# Reading a minibinder's interface with an archaeal PadR protein

The binder covers a helical surface on an archaeal transcription regulator containing a PadR N-terminal domain. The surface mixes leucines and aromatic rings with charged and polar side chains, and the 81-residue minibinder lays two helices and their connecting loop across it.

Target: MTEDPKKQFVQRISRSFLDILILRLIQAEPMWGYKIIKKTESLFEIKLRHGAIYPLLNTLEAEGYARSEKITKKGRIRKVYEITPKGIQLIDAYHEVLKEQLEKLDLQKEA

Starting binder: QSPEEQAIERIAMLVEGLQALVKGGPKRMLKLTQYLLERLEEKTDKRIKASTSPKNKRILKALYRKIIKLKAEVEEALRQQ

Predicted structure:
Amino acid sequence: MTEDPKKQFVQRISRSFLDILILRLIQAEPMWGYKIIKKTESLFEIKLRHGAIYPLLNTLEAEGYARSEKITKKGRIRKVYEITPKGIQLIDAYHEVLKEQLEKLDLQKEA
Amino acid sequence: QSPEEQAIERIAMLVEGLQALVKGGPKRMLKLTQYLLERLEEKTDKRIKASTSPKNKRILKALYRKIIKLKAEVEEALRQQ
């Protein structure tokens, strides 16, 4: 069953924005991974598995866009994630890319 | 794929990308998001008015409604600043 190419395109761009979604959420407040999953699913009407989110969080931390601290809460160890200055710079660059894409709608010539 | 269909895909991508930015963050970034949503609304409206395809017009109107919703969300977030 082959999906419509337009649907595949939309799905691909939604997935590529996931890093920014996560960084924006933890920019608003530091939070633990399960809360990131719940908020992302609620905000963007997508289903996420724990196996999809935690590798992204690990990558964001390894690249310096986020950092984490282990805390004990109600007898459980949880990693709390927050954004770094480098992560904030990435969100700024994301805004600039969206601005550039919007301007291409202005510069588009008739075929 | 027609130029109109290409524009529709770009508008859809911009809607998804801006949706990530309507809540949280500093006032400066919310204002930037608001500006981009206003520009996107204007461009989408022009495309609706220019379209001669009933199918594409419906898609553009659906995207337009999403843009209006996102504008309201960013306005609310700014009021809470």

All structures and binding effects here are computed predictions, with no laboratory measurement behind them. Each design makes substitutions in the running best, initially the starting binder, and is compared with it.

## G24->E/K43->M

How does G24->E/K43->M look for binding?

Prediction: Very poor; binding deteriorates sharply. Originally, the backbone of binder loop residue G24 hydrogen-bonds to target R24, while K43, in the second helix, rests on target L102 and L105 and pairs with D106. Methionine cannot form that salt bridge, but the variant has no reliable pose, and either substitution could be responsible.

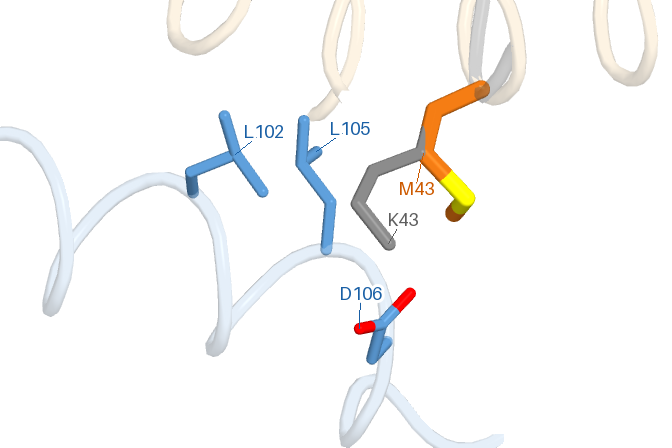
K43->M, overlaid on the earlier pose, beside target L102, L105 and D106, with the old side chain gray, the new orange and target residues blue. Throughout, dashed lines are the polar contacts of just the one model drawn; the text follows the consensus of the predictions, so the two can differ.

## E9->N/L40->E

Does E9->N/L40->E make the binder less effective?

Prediction: Yes, far less effective, with no dependable pose. Binder E9, in the first helix, has no steady target contact, and L40, in the second, grazes target L102 and L105. A charge beside those leucines may be costly, though it is not tested alone.

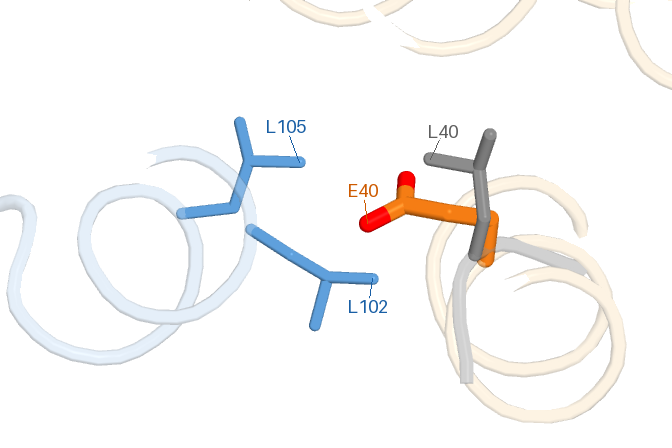
L40->E, overlaid on the earlier pose, beside target L102 and L105.

## R39->E

Is the R39->E version a better binder than the running best?

Prediction: No, they are on par. Both side chains lean on target L102 from the second helix, suggesting that their carbon stems matter more than their charges. The binder keeps R39.

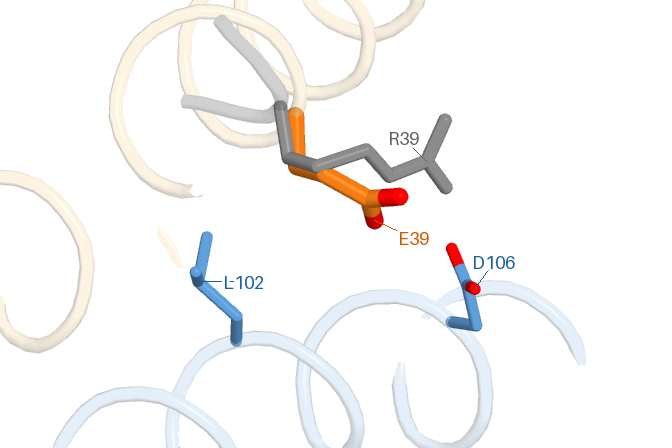
R39->E with target L102 and D106.

## L14->E

What does L14->E do for binding?

Prediction: Binding deteriorates. Binder L14, in the first helix, nestles against target L98, Q101 and L102. Glutamate probably pays to shed water in this greasy spot, and no clear pose emerges.

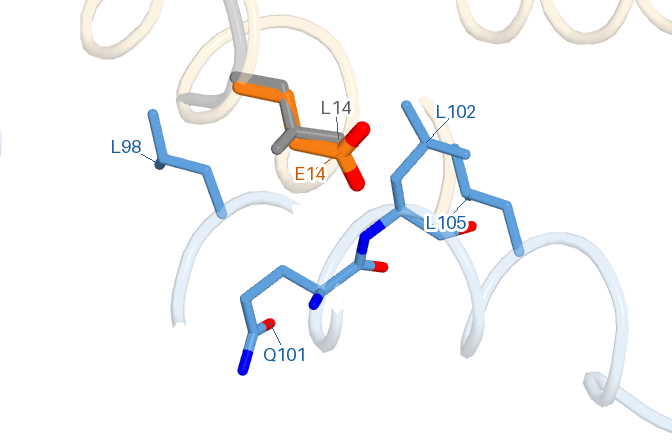
L14->E, overlaid on the earlier pose, with target L98, Q101, L102 and L105.

## K23->D

Does K23->D weaken the binder?

Prediction: Yes, it is less effective, and its placement is uncertain. Binder K23 reaches from the loop to target L43. Short, charged aspartate likely offers that leucine too little nonpolar surface.

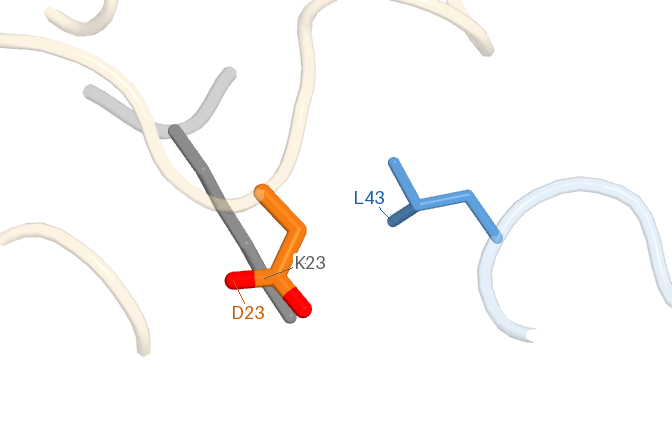
K23->D near target L43.

## L36->Y

Does the L36->Y version beat the running best?

Prediction: No, it is a poorer binder. Binder L36, in the second helix, fits against target K99 and L102. Tyrosine may be too bulky here, although without a trustworthy pose that remains an inference.

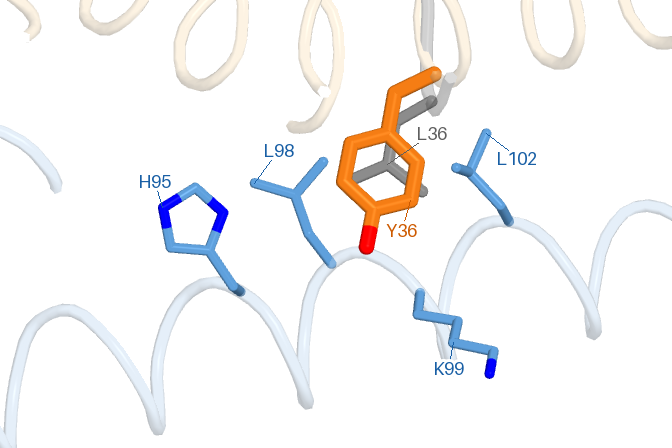
L36->Y with target H95, L98, K99 and L102.

## K23->L/R47->Y

How does K23->L/R47->Y look for binding?

Prediction: Promising; binding improves. Binder L23 keeps the lysine's contact with target L43. In the second helix, R47 only brushes target L105 and Q108, whereas Y47 settles against L105 and L107. Both substitutions put uncharged, largely nonpolar side chains beside leucines, so either may help. Both are carried forward.

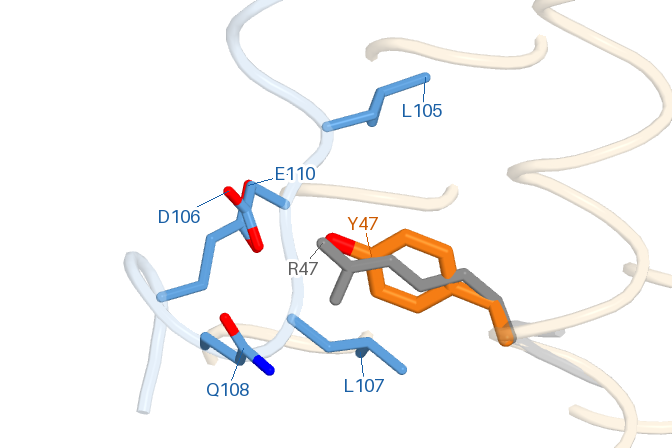
R47->Y with target L105, D106, L107, Q108 and E110.

## Q19->K

Does Q19->K make the binder less effective?

Prediction: No, about equally effective. Binder Q19, in the first helix, touches target F17 and F44; lysine retains only F44. Gains elsewhere may offset this and the lost hydrogen bond between binder T33 and target H95. Q19 stays.

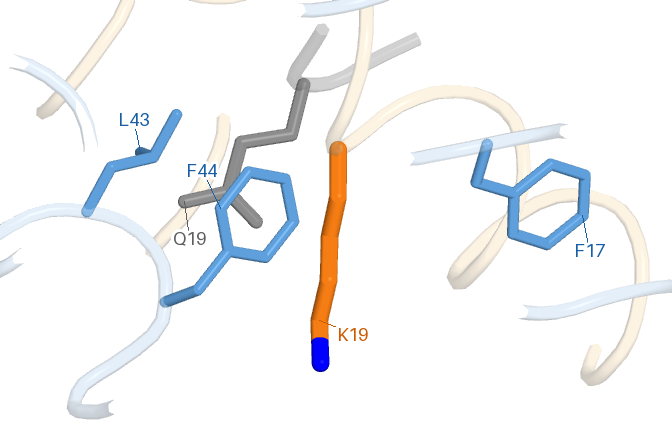
Q19->K with target F17, L43 and F44.

## R39->M/L40->F

Is the R39->M/L40->F version the better binder?

Prediction: No, it is much poorer and finds no convincing pose. Both binder positions lie by target L102. Since position 39 tolerates glutamate, crowding by F40 is a plausible cause, but the pair leaves this unsettled.

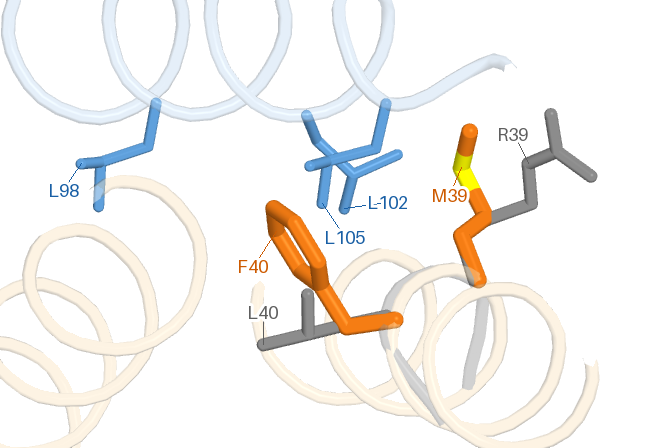
R39->M/L40->F, overlaid on the earlier pose, with target L98, L102 and L105.

## L32->Y

What does L32->Y do for binding?

Prediction: Little; binding is essentially unchanged. Leucine and tyrosine both lie against target H95 from the second helix. There seems to be room for a ring but no reward, so L32 remains.

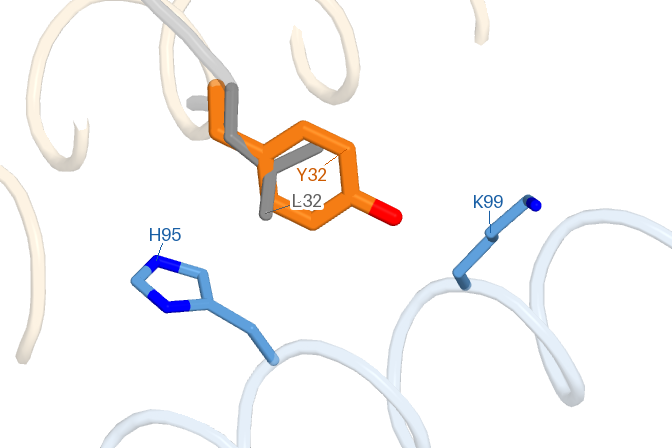
L32->Y with target H95 and K99.

## M29->Q

Does M29->Q weaken the binder?

Prediction: No, it is more effective. Binder M29, early in the second helix, contacts target R24, I91 and H95. Glutamine still touches I91 and H95, and makes hydrogen bonds to target R24, Q27, D92 and the backbone of I88, while its own backbone bonds to H95. An amide can both donate and accept hydrogen bonds, which likely suits this polar pocket. Q29 joins the running best.

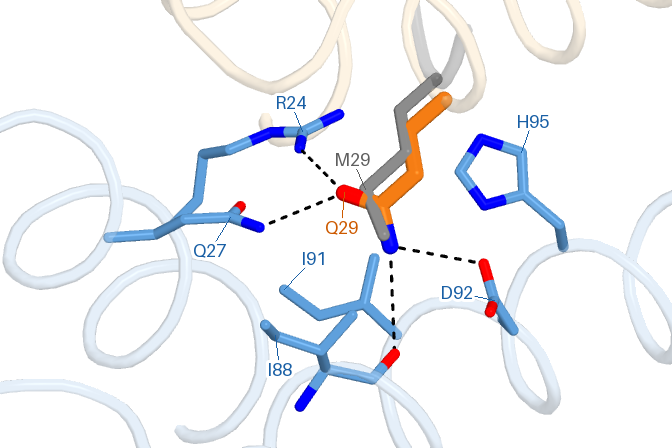
M29->Q with target R24, Q27, I88, I91, D92 and H95.

## E16->L/G25->T

Does the E16->L/G25->T version beat the running best?

Prediction: No, it is a poorer binder. Binder E16 and G25 make only glancing contacts. L16, in the first helix, now presses on target I13 and F17, and the backbone of loop residue T25 bonds to target R24 and Q27. These gains do not explain the decline; losing glycine's flexibility might.

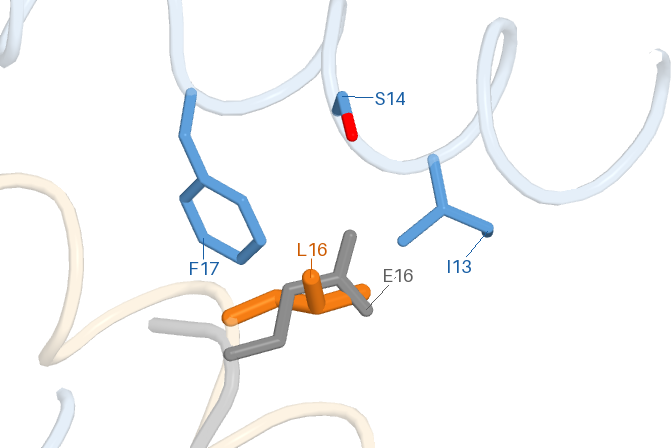
E16->L with target I13, S14 and F17.

## G25->D/Q29->N

How does G25->D/Q29->N look for binding?

Prediction: Very poor; binding falls steeply. Binder D25 merely skims target A28. N29, one carbon shorter than glutamine, loses the hydrogen-bond network and keeps only contact with target H95. The salt bridge from binder R28 to target D92 also disappears. Insufficient reach is a likely cause, though D25 may contribute.

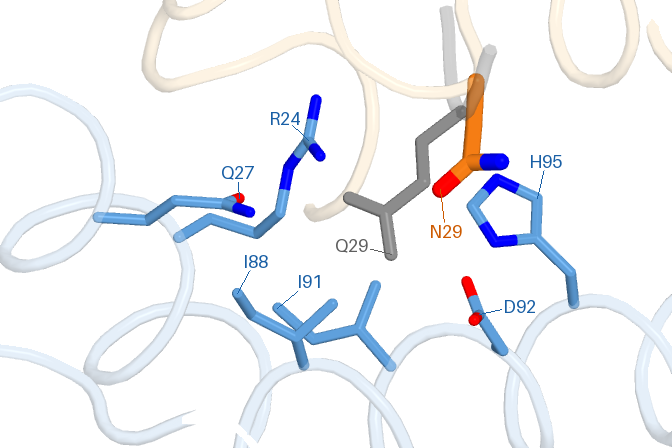
Q29->N with target R24, Q27, I88, I91, D92 and H95.

## L23->Y/Q29->Y

Does L23->Y/Q29->Y make the binder less effective?

Prediction: Yes, less effective. Binder Y23 trades leucine's packing against target R24, L25 and F44 for contact with L43 and a backbone bond to R24. Y29 touches target I91 and H95 but, of glutamine's hydrogen bonds, retains only that to D92. Binder R28 and T33 lose their polar links too, so either ring may disturb the fit.

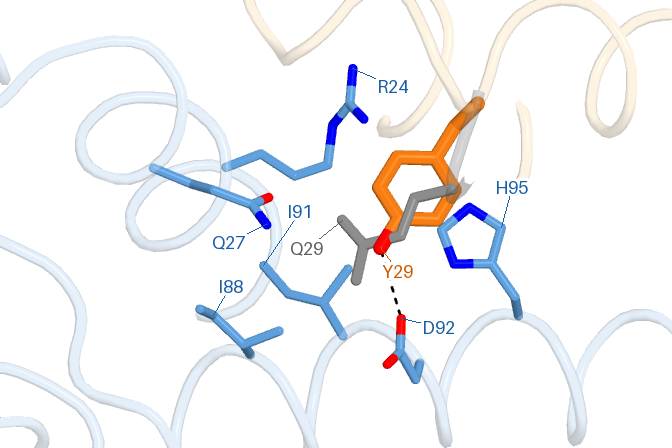
Q29->Y with target R24, Q27, I88, I91, D92 and H95.

## A20->P/G24->K

Is the A20->P/G24->K version a better binder than the running best?

Prediction: Yes, it is the better binder. Late in the first helix, P20 meets target F17, I20 and L21, as alanine does. Binder K24 makes a backbone hydrogen bond to target R24, which G24 by now only grazes, and binder L23 adds another. Proline's rigidity or the loss of glycine may steady this turn, but their effects cannot be separated. Both are kept.

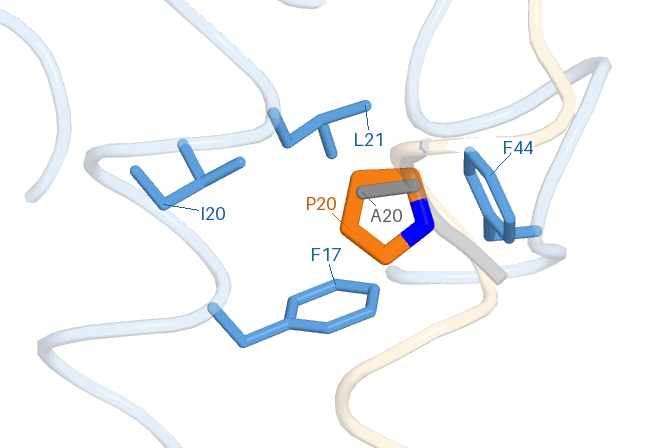
A20->P with target F17, I20, L21 and F44.

## L21->W/R28->Q

What does L21->W/R28->Q do for binding?

Prediction: Binding deteriorates greatly. Binder L21, in the first helix, sits against target Y94 and H95. Tryptophan also touches target I20, R24 and I91, but loses the backbone bond to R24, and Q28 gives up the salt bridge to target D92. Hydrogen bonds from binder G17 to target Y94 and binder Q29 to target R24 vanish too. Extra bulk apparently cannot replace these polar links.

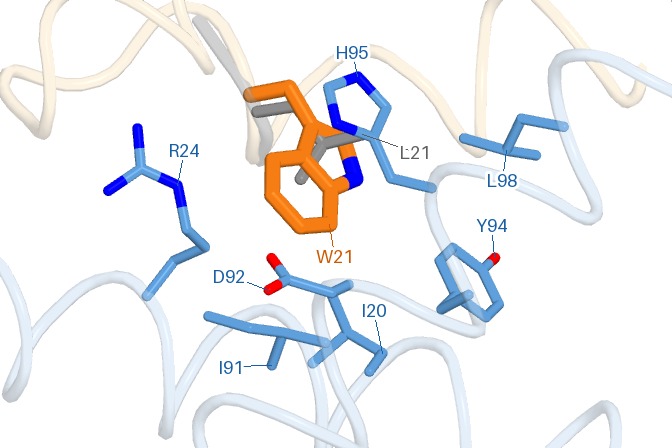
L21->W with target I20, R24, I91, D92, Y94, H95 and L98.

## Q19->R/L32->V

Does Q19->R/L32->V weaken the binder?

Prediction: No, it is about as effective. Binder R19 turns a faint contact with target F44 into a firmer one and pairs with target E45, while V32 still touches target H95. Binder Q29 loses its bond to target R24, perhaps cancelling any gain. Neither substitution is kept.

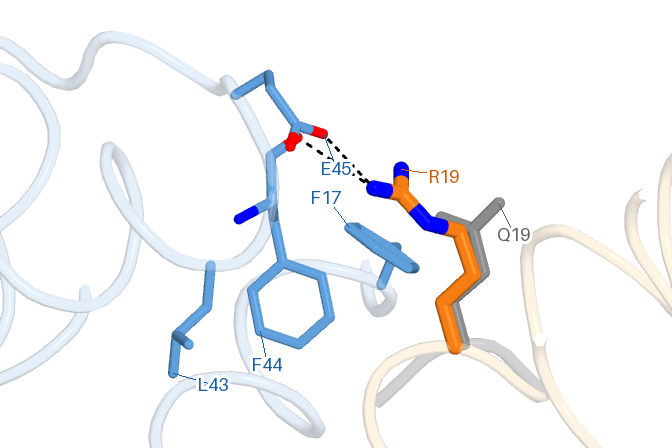
Q19->R with target F17, L43, F44 and E45.

## What this target wants

The overall best design carries A20->P/K23->L/G24->K/M29->Q/R47->Y. It is predicted to bind far better than the starting binder, with a confidently modelled interface.

Final binder: QSPEEQAIERIAMLVEGLQPLVLKGPKRQLKLTQYLLERLEEKTDKYIKASTSPKNKRILKALYRKIIKLKAEVEEALRQQ

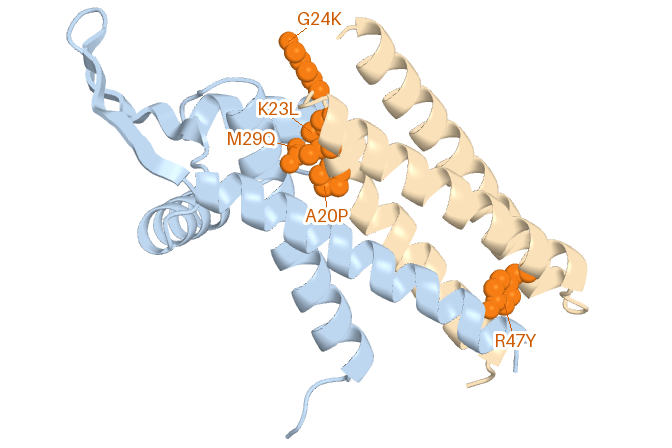
The final complex, with the target pale blue, the binder pale orange and side chains that differ from the start as orange spheres.

The predictions favor nonpolar packing along target L98, L102 and L105. Binder L14, L36 and L40 are best kept as leucines, with K43 paired to target D106 and Y47 beside target L105. Near the loop, they favor P20 against target F17, I20 and L21, leucines at binder positions 21 and 23, and K24, with backbone hydrogen bonds to target R24. Several of these preferences rest on paired substitutions.

The clearest single gain is glutamine at binder position 29, which bonds to target R24, Q27 and D92, while neighboring R28 holds its salt bridge to D92. Binder positions 19, 32 and 39 appear more forgiving.

The predictions argue against acidic residues at binder positions 14 and 23 and tyrosine at 36. More tentatively, they discourage charge or bulk at 40, tryptophan at 21, replacing G25, and losing the R28 salt bridge. Added contacts alone do not ensure better predicted binding.